# Mutating a minibinder against a tyrosine phosphatase domain protein

The target was a tyrosine specific protein phosphatases domain-containing protein from an Acidobacteriota bacterium.

Target sequence: MKCDCVLPNLFIGPDPRDEADFEQLQAMKITVILSLQSEDDVNTSEVLSRRKAATQRALTIYNVPVVDFDRADLRRKLRDCVGALDNLLKSGEIVYLHCTAGVSRSPTVAAAFLHWKLGWSIDDALSHVTAVRNCCPDGEVIRCEAAR

Starting binder sequence: QSEYAAFFKDARGNYMSAPATIDADGRLRYEAPPGIRPDDTAYVVDENDKVSRMTAREGLEALNADAERNQ

Predicted complex (target, then binder):
């Protein structure tokens, strides 16, 4: 599984699906999986059965659902996503932040975190995230939510 | 270590697994995540990977009971 380092304590990538993926995250010293998937990405019963395996490896699961391909839902939930991420990082966790493909939702939340919580310019935040991972964060969502 | 898992859904629709701690007796204990009320929804995944919906209080009890059976 391709996991990319945004900060020493923050990684982004795709949906971890099996034991090998959870072993990889554990070997990277990840302590929390922060998922942005919603019921539009995954069936609840199936995903919770898989995430049981993560909890058995001492990986804590946190989910803030953001509907895939829904810019309005991402805009609506962006502050909650960044707040959840910030709280986990301040607690000393090493976080794996993911969506399904790791292309848009999780890169956008990572960039918004760098901007709002660490004080990076939005351009620097977006440039950093795209430099560490081949992805497409939604900068417009971040700019629009910052105006509120 | 429990063969169960529990996931707790808050009022905003976010969910989280139960954090684990070591109690005063050195035993593994699971606690309700921050912001979870006893009547909030929980999903418990049993040893056969069957998912059941219940209250957060019931789910936490199930998780800790299974953990005690396996310690």
């Amino acid at each position: 599984m391709k996991c990319d380092c945004v900060l020493p304590n923050l990684f982004i990538g795709p949906d971890p699906r099996d034991e090998a993926d959870f072993e990889q995250l554990q070997a990277m010293k990840i302590t929390v999986i922060l998922s942005l998937q919603s019921e539009d990405d995954v069936n609840t019963s199936e995903v919770l059965s898989r995430r049981k395996a993560a909890t058995q490896r001492a990986l804590t699961i946190y989910n803030v659902p953001v509907v895939d391909f829904d810019r309005a839902d991402l805009r609506r939930k962006l502050r909650d996503c960044v707040g959840a991420l910030d709280n986990l990082l301040k607690s000393g966790e090493i976080v794996y932040l993911h969506c399904t493909a790791g292309v848009s939702r999780s890169p956008t939340v990572a960039a918004a975190f760098l901007h709002w919580k660490l004080g990076w310019s939005i351009d620097d935040a977006l440039s950093h995230v795209t430099a560490v991972r081949n992805c497409c964060p939604d900068g417009e969502v971040i700019r629009c939510e910052a105006a509120r | 270590q429990s063969e169960y898992a529990a996931f707790f859904k808050d009022a905003r629709g976010n969910y989280m697994s139960a954090p684990a701690t070591i109690d005063a007796d050195g035993r593994l204990r699971y606690e309700a995540p921050p912001g979870i009320r006893p009547d909030d929804t929980a999903y418990v995944v049993d040893e056969n990977d069957k998912v059941s919906r219940m209250t957060a209080r019931e789910g936490l009890e199930a998780l800790n009971a299974d953990a005690e059976r396996n310690q």

All structures and binding effects were predicted by computer, not measured.

## The binder's strands and adjoining loops

The first variant, Q1M+N14R+D46N, was made from the starting design, the initial incumbent. Binder Q1 had hydrogen-bonded to the backbone of target Q56, N14 had rested against target V64, and the D46 backbone had hydrogen-bonded to target K52. Computed binding went down sharply and the variant was dropped. It had no reliable placement, and no single mutation could be blamed.

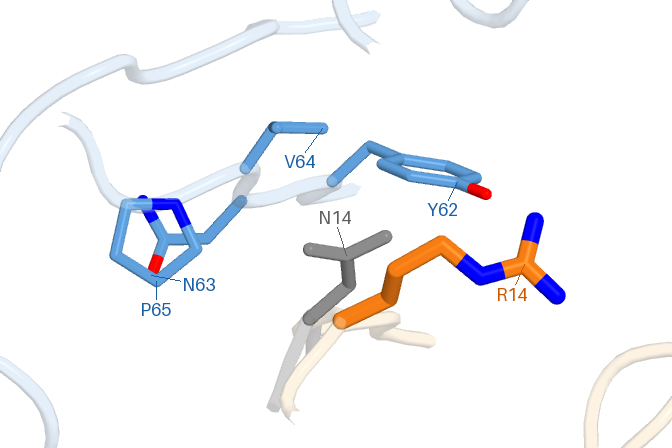
N14R overlaid on the incumbent's pose, with the old side chain gray, the new one orange and target Y62, N63, V64 and P65 blue. In every panel, a dashed line is a polar contact in that particular model; a bond that most other predictions lack is treated as absent in the text.

F7L replaced a ring in the binder's first strand that lay against target L48, R51, T55 and I61. The variant was predicted to bind far more weakly and was discarded. No convincing complex emerged. Leucine is also hydrophobic, but probably could not fill the space as the flat phenyl ring had.

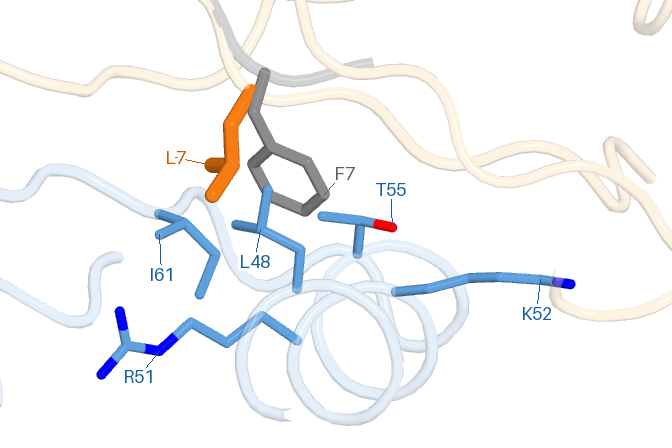
F7L overlaid on the incumbent's pose, among target L48, R51, K52, T55 and I61.

S17L altered a binder loop residue that nestled against target I61 and hydrogen-bonded to its backbone through both main chain and side chain. Predicted binding was greatly reduced, leaving the incumbent in place. The pose became uncertain, plausibly because leucine is bulkier and has no hydroxyl to offer the target's strand.

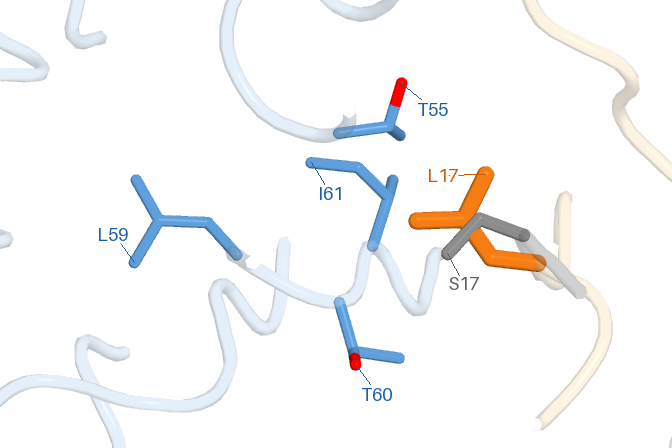
S17L overlaid on the incumbent's pose, near target T55, L59, T60 and I61.

## Loops near target K52 and Q56

E47D shortened a binder loop residue that only grazed target K52. Predicted binding was essentially unchanged, and the mutation was not adopted. Aspartate kept both the charge and the marginal contact, so there was probably little to gain or lose.

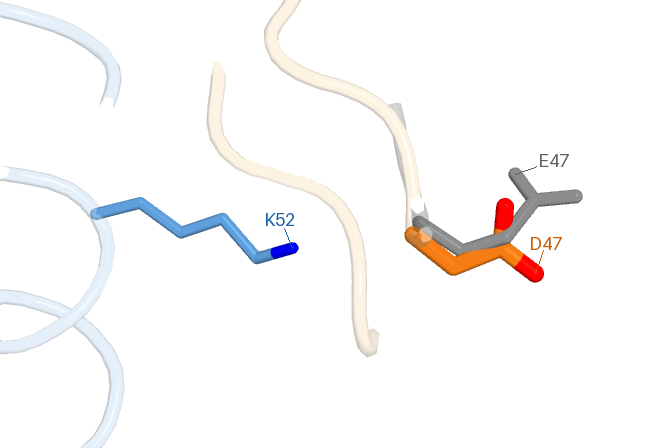
E47D beside target K52.

In Q1E+S2A+A5L, the binder residues replaced were Q1, bonded to the target Q56 backbone, S2, which brushed Q56, and A5, which lay against target K52. Computed binding fell steeply, and the incumbent stayed. Without a dependable pose, crowding by leucine was only one possible cause.

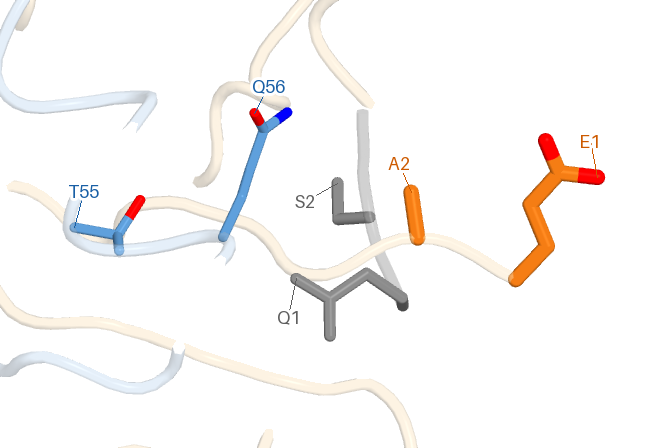
Q1E and S2A overlaid on the incumbent's pose, near target T55 and Q56.

## Aromatic residues beside target L48 and R51

E3R+Y15L+Y43L exchanged binder E3, whose backbone hydrogen-bonded to target K52, and two tyrosines touching target L48. Y15, in the second strand, also hydrogen-bonded to target R51 and lay against target N63, pairing with it backbone to backbone. The variant was predicted to bind much more weakly and was set aside. It could not be placed with confidence; losing both rings may have left L48 poorly covered.

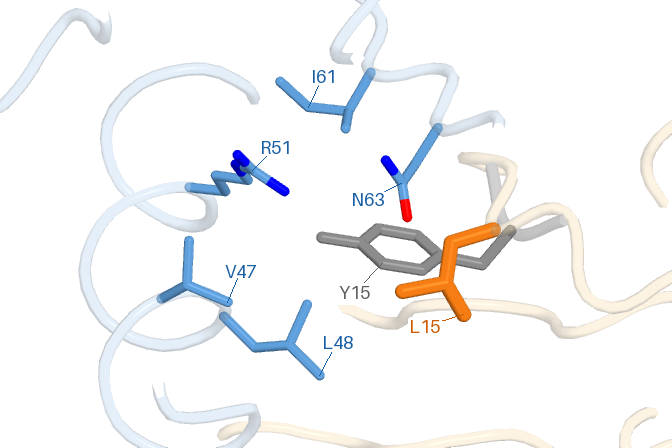
Y15L overlaid on the incumbent's pose, near target V47, L48, R51, I61 and N63.

F7N+R12Y+Y15D removed the binder rings on either side of target R51, along with the salt bridge from binder R12 to target D80. Predicted binding was heavily reduced, so none was kept. In a shifted pose, N7 touched target V47 and hydrogen-bonded to R51, D15 formed a salt bridge with R51 while still pairing with N63, and Y12 found no steady partner. Contacts appeared at target T55, Y62 and P65, while others vanished at Q56 and S45. The new polar bonds apparently could not make up for what was lost.

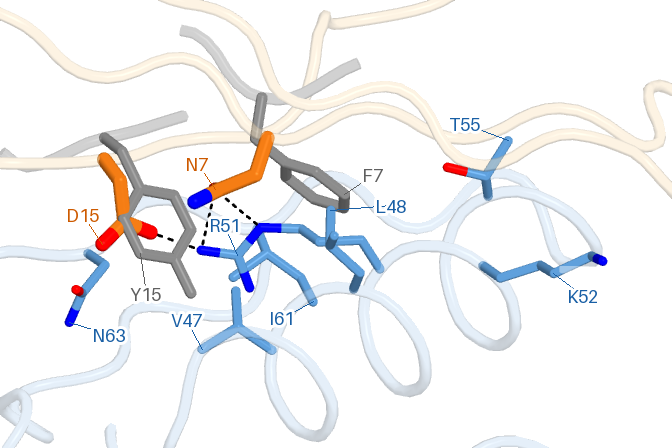
Y15D and F7N among target V47, L48, R51, K52, T55, I61 and N63.

Y15W enlarged the binder ring that met target L48, R51 and N63. Computed binding went down, and the incumbent kept its tyrosine. Tryptophan preserved the packing against L48 and N63 and the backbone pairing, but not the hydrogen bond to R51. Its larger ring may have fitted this partly polar site less well.

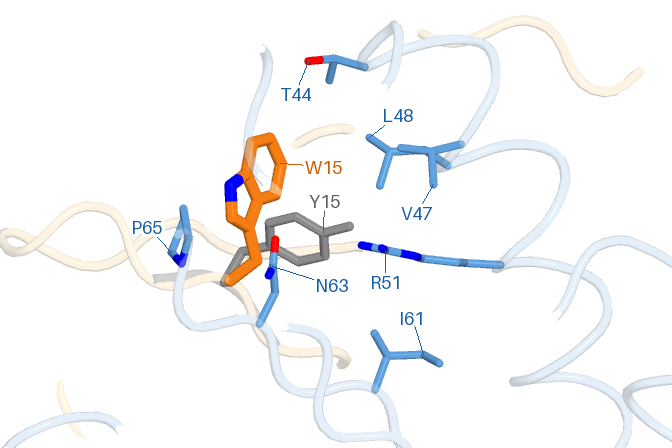
Y15W near target T44, V47, L48, R51, I61, N63 and P65.

## Small side chains along the target's helix and strand

A5V added two methyl groups where the binder's first strand met target K52. This variant was predicted to bind far more weakly and went no further. Valine reached target T55 as well as K52, but binder F7 lost T55, and the hydrogen bonds from binder Q1 and E3 disappeared. The branched side chain probably wedged the strand away from the helix.

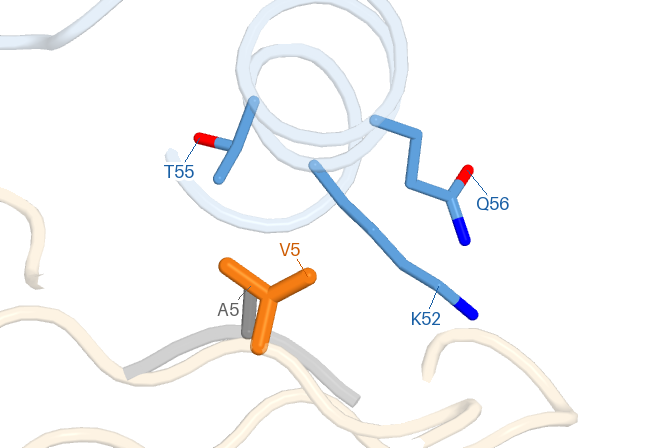
A5V beside target K52, T55 and Q56.

G13Q+S17H+E47K changed binder S17, hydrogen-bonded to target I61, together with G13 and E47, which skimmed target P65 and K52 respectively. Predicted binding was much reduced, and the incumbent remained. No trustworthy pose was found. Histidine may have crowded position 17, as leucine seemed to, although its effect was not isolated.

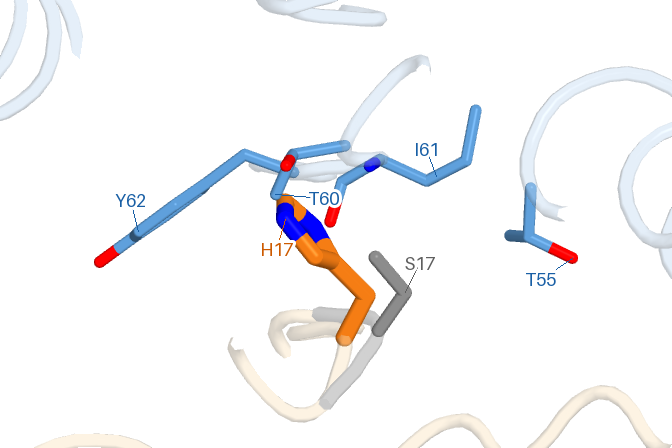
S17H overlaid on the incumbent's pose, near target T55, T60, I61 and Y62.

V51Y put a ring in the binder's sixth strand, where valine touched target S45. Computed binding dropped a long way, and the mutation was rejected. The binder had no well-defined placement, suggesting too little room for tyrosine against the helix.

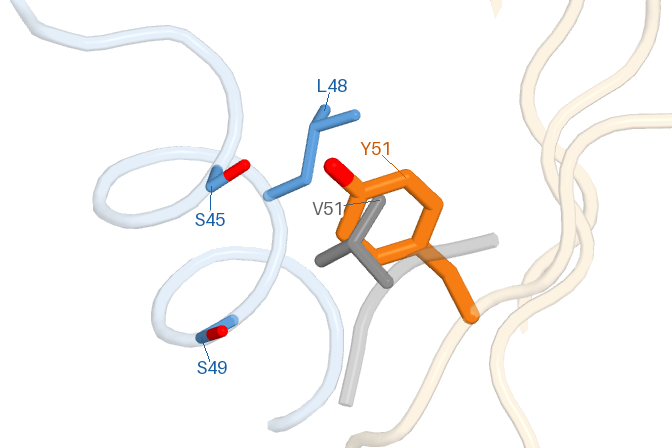
V51Y overlaid on the incumbent's pose, near target S45, L48 and S49.

## The surface around target L48

Y15L+Y43F+D46E altered both binder tyrosines on target L48, as well as D46, whose backbone bonded to target K52. The variant was predicted to bind much more weakly and was not retained. Its pose was unresolved. Two of the mutations were conservative, which cast suspicion on Y15L without proving it responsible.

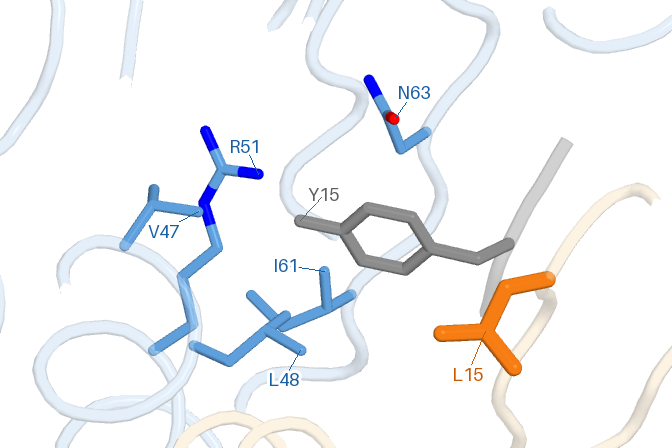
Y15L overlaid on the incumbent's pose, beside target V47, L48, R51, I61 and N63.

Y15K introduced a positive charge where the binder's tyrosine had touched target L48 and N63 and hydrogen-bonded to R51. Predicted binding was severely reduced, so the incumbent stood. No credible complex formed, perhaps because lysine and R51 repelled each other.

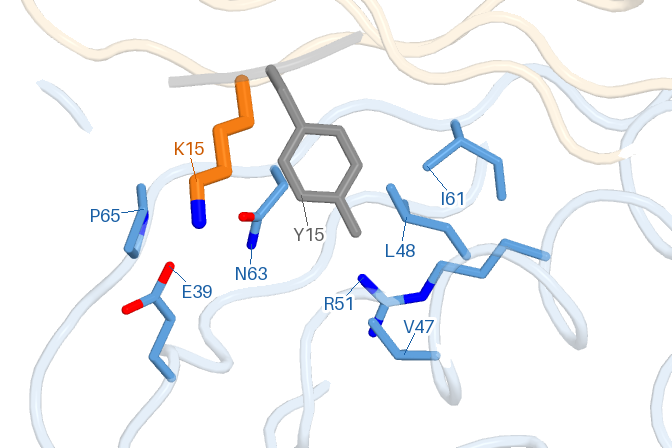
Y15K overlaid on the incumbent's pose, near target E39, V47, L48, R51, I61, N63 and P65.

F7Y+Y43W+E47N enlarged binder F7 and Y43, both in contact with target L48, and neutralized E47 at the fringe of target K52. Computed binding went far down, and the variant was abandoned. The pose was unreliable; either larger side chain could have overfilled the space around L48.

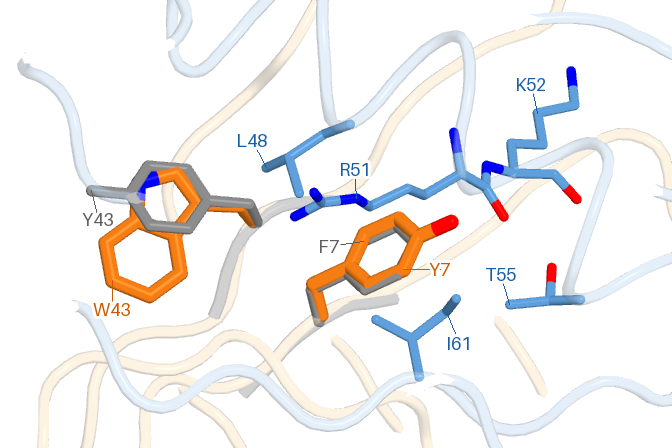
F7Y and Y43W overlaid on the incumbent's pose, near target L48, R51, K52, T55 and I61.

E3Q+F7W+N14F changed binder E3 by target K52, F7 between the target's helix and I61, and N14 on target V64. Predicted binding was again greatly reduced, and the incumbent was kept. No firm pose emerged. Tryptophan may have been too large for the F7 site, but the other mutations could have contributed.

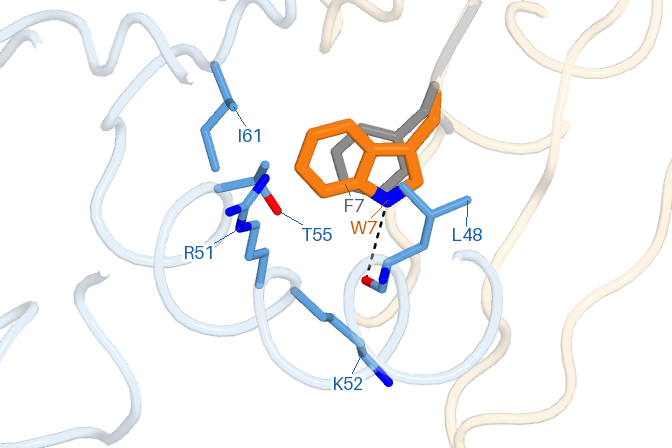
F7W among target L48, R51, K52, T55 and I61.

E3Q+F7Y+Y43V revisited binder E3, with its backbone bond to target K52, and the F7 and Y43 rings on target L48. The variant was predicted to bind far more weakly and was also dropped. Its placement was doubtful. A hydroxyl at position 7 might have been hard to bury, and valine at 43 might have fallen short of L48.

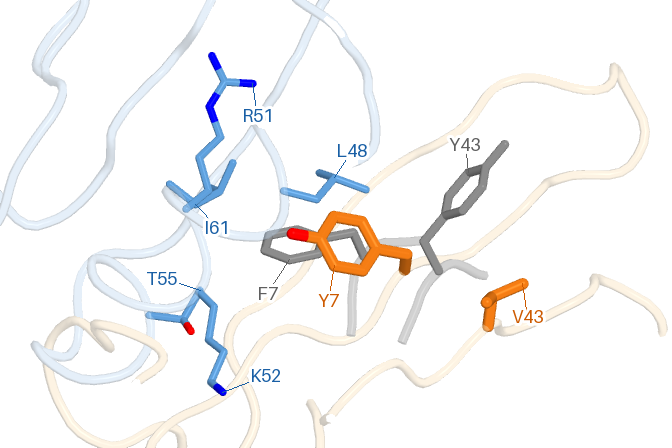
F7Y and Y43V overlaid on the incumbent's pose, near target L48, R51, K52, T55 and I61.

## The binder's N-terminal loop and neighboring strands

E3K+Y4I+A20R reversed the charge of binder E3, backbone-bonded to target K52, and replaced Y4 and A20, neither of which had a steady target contact. Predicted binding was improved, and this variant became the incumbent. K3 kept the backbone bond, which needs no particular side chain. I4 lightly touched K52, R20 brushed target T55 and A58, and the backbone of binder S2 took over from Q1 in bonding to target Q56. These modest changes did not clearly explain the gain, and no one mutation could be credited.

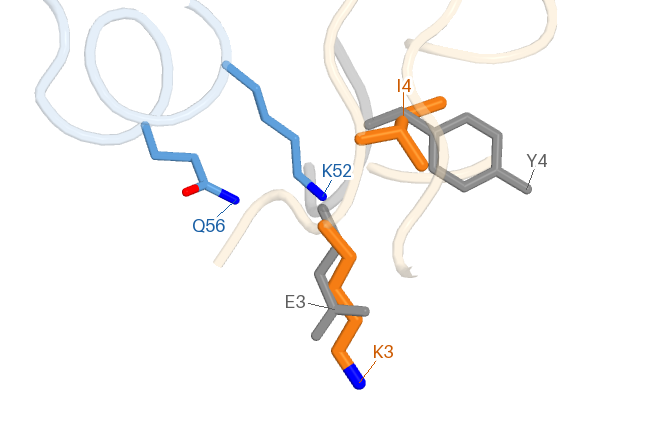
E3K and Y4I near target K52 and Q56.

Y15Q, made on the new incumbent, replaced the binder ring that met target L48, R51 and N63. The variant was predicted to bind more tightly and was carried forward. Q15 retained only the backbone pairing with N63. Elsewhere, binder D49 traded a backbone hydrogen bond to target S49 for a side-chain bond and closer packing. The contacts left the cause uncertain, but a neutral, flexible polar residue may have sat easily beside R51, without tryptophan's bulk or lysine's charge.

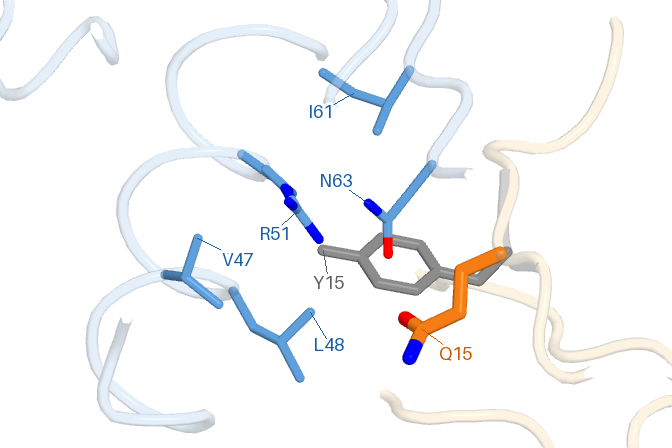
Y15Q near target V47, L48, R51, I61 and N63.

## The whole interface

The best design, E3K+Y4I+Y15Q+A20R, had a confidently modelled interface and was predicted to bind more tightly than the start.

Final binder sequence: QSKIAAFFKDARGNQMSAPRTIDADGRLRYEAPPGIRPDDTAYVVDENDKVSRMTAREGLEALNADAERNQ

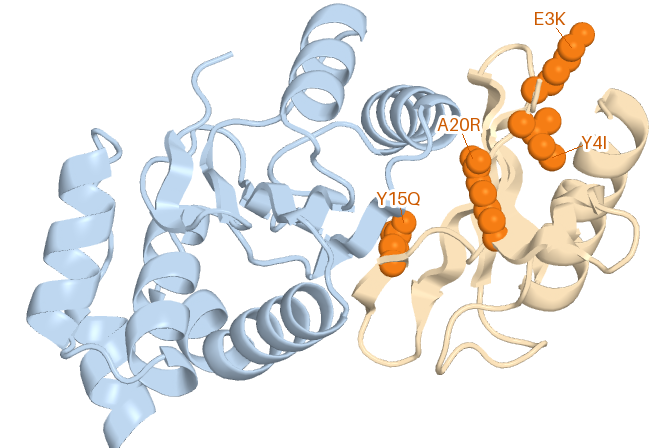
The final complex, with the target pale blue, the binder pale orange and side chains that differ from the start as orange spheres.

The predictions favored a binder that gripped a target helix and the strand beside it. Along that strand, binder positions 15 and 17 paired with the backbone of N63 and I61, while binder N14 and M16 covered target V64 and Y62. Serine suited position 17. At 15, glutamine was preferred to tyrosine, whereas tryptophan and lysine were disfavored.

Against the helix, the predictions favored phenylalanine at binder position 7, contacting target L48, R51, T55 and I61; every variant that replaced it fared much worse, though only leucine was tested alone. Binder Y43, V45 and V51 completed the cover over L48. Target K52 received backbone hydrogen bonds from binder positions 3 and 46 and a salt bridge from binder D49, while binder R12 paired with target D80. The clearest things to avoid were extra bulk at binder positions 5, 17 and 51, loss of the phenyl ring at 7, and a positive charge at 15.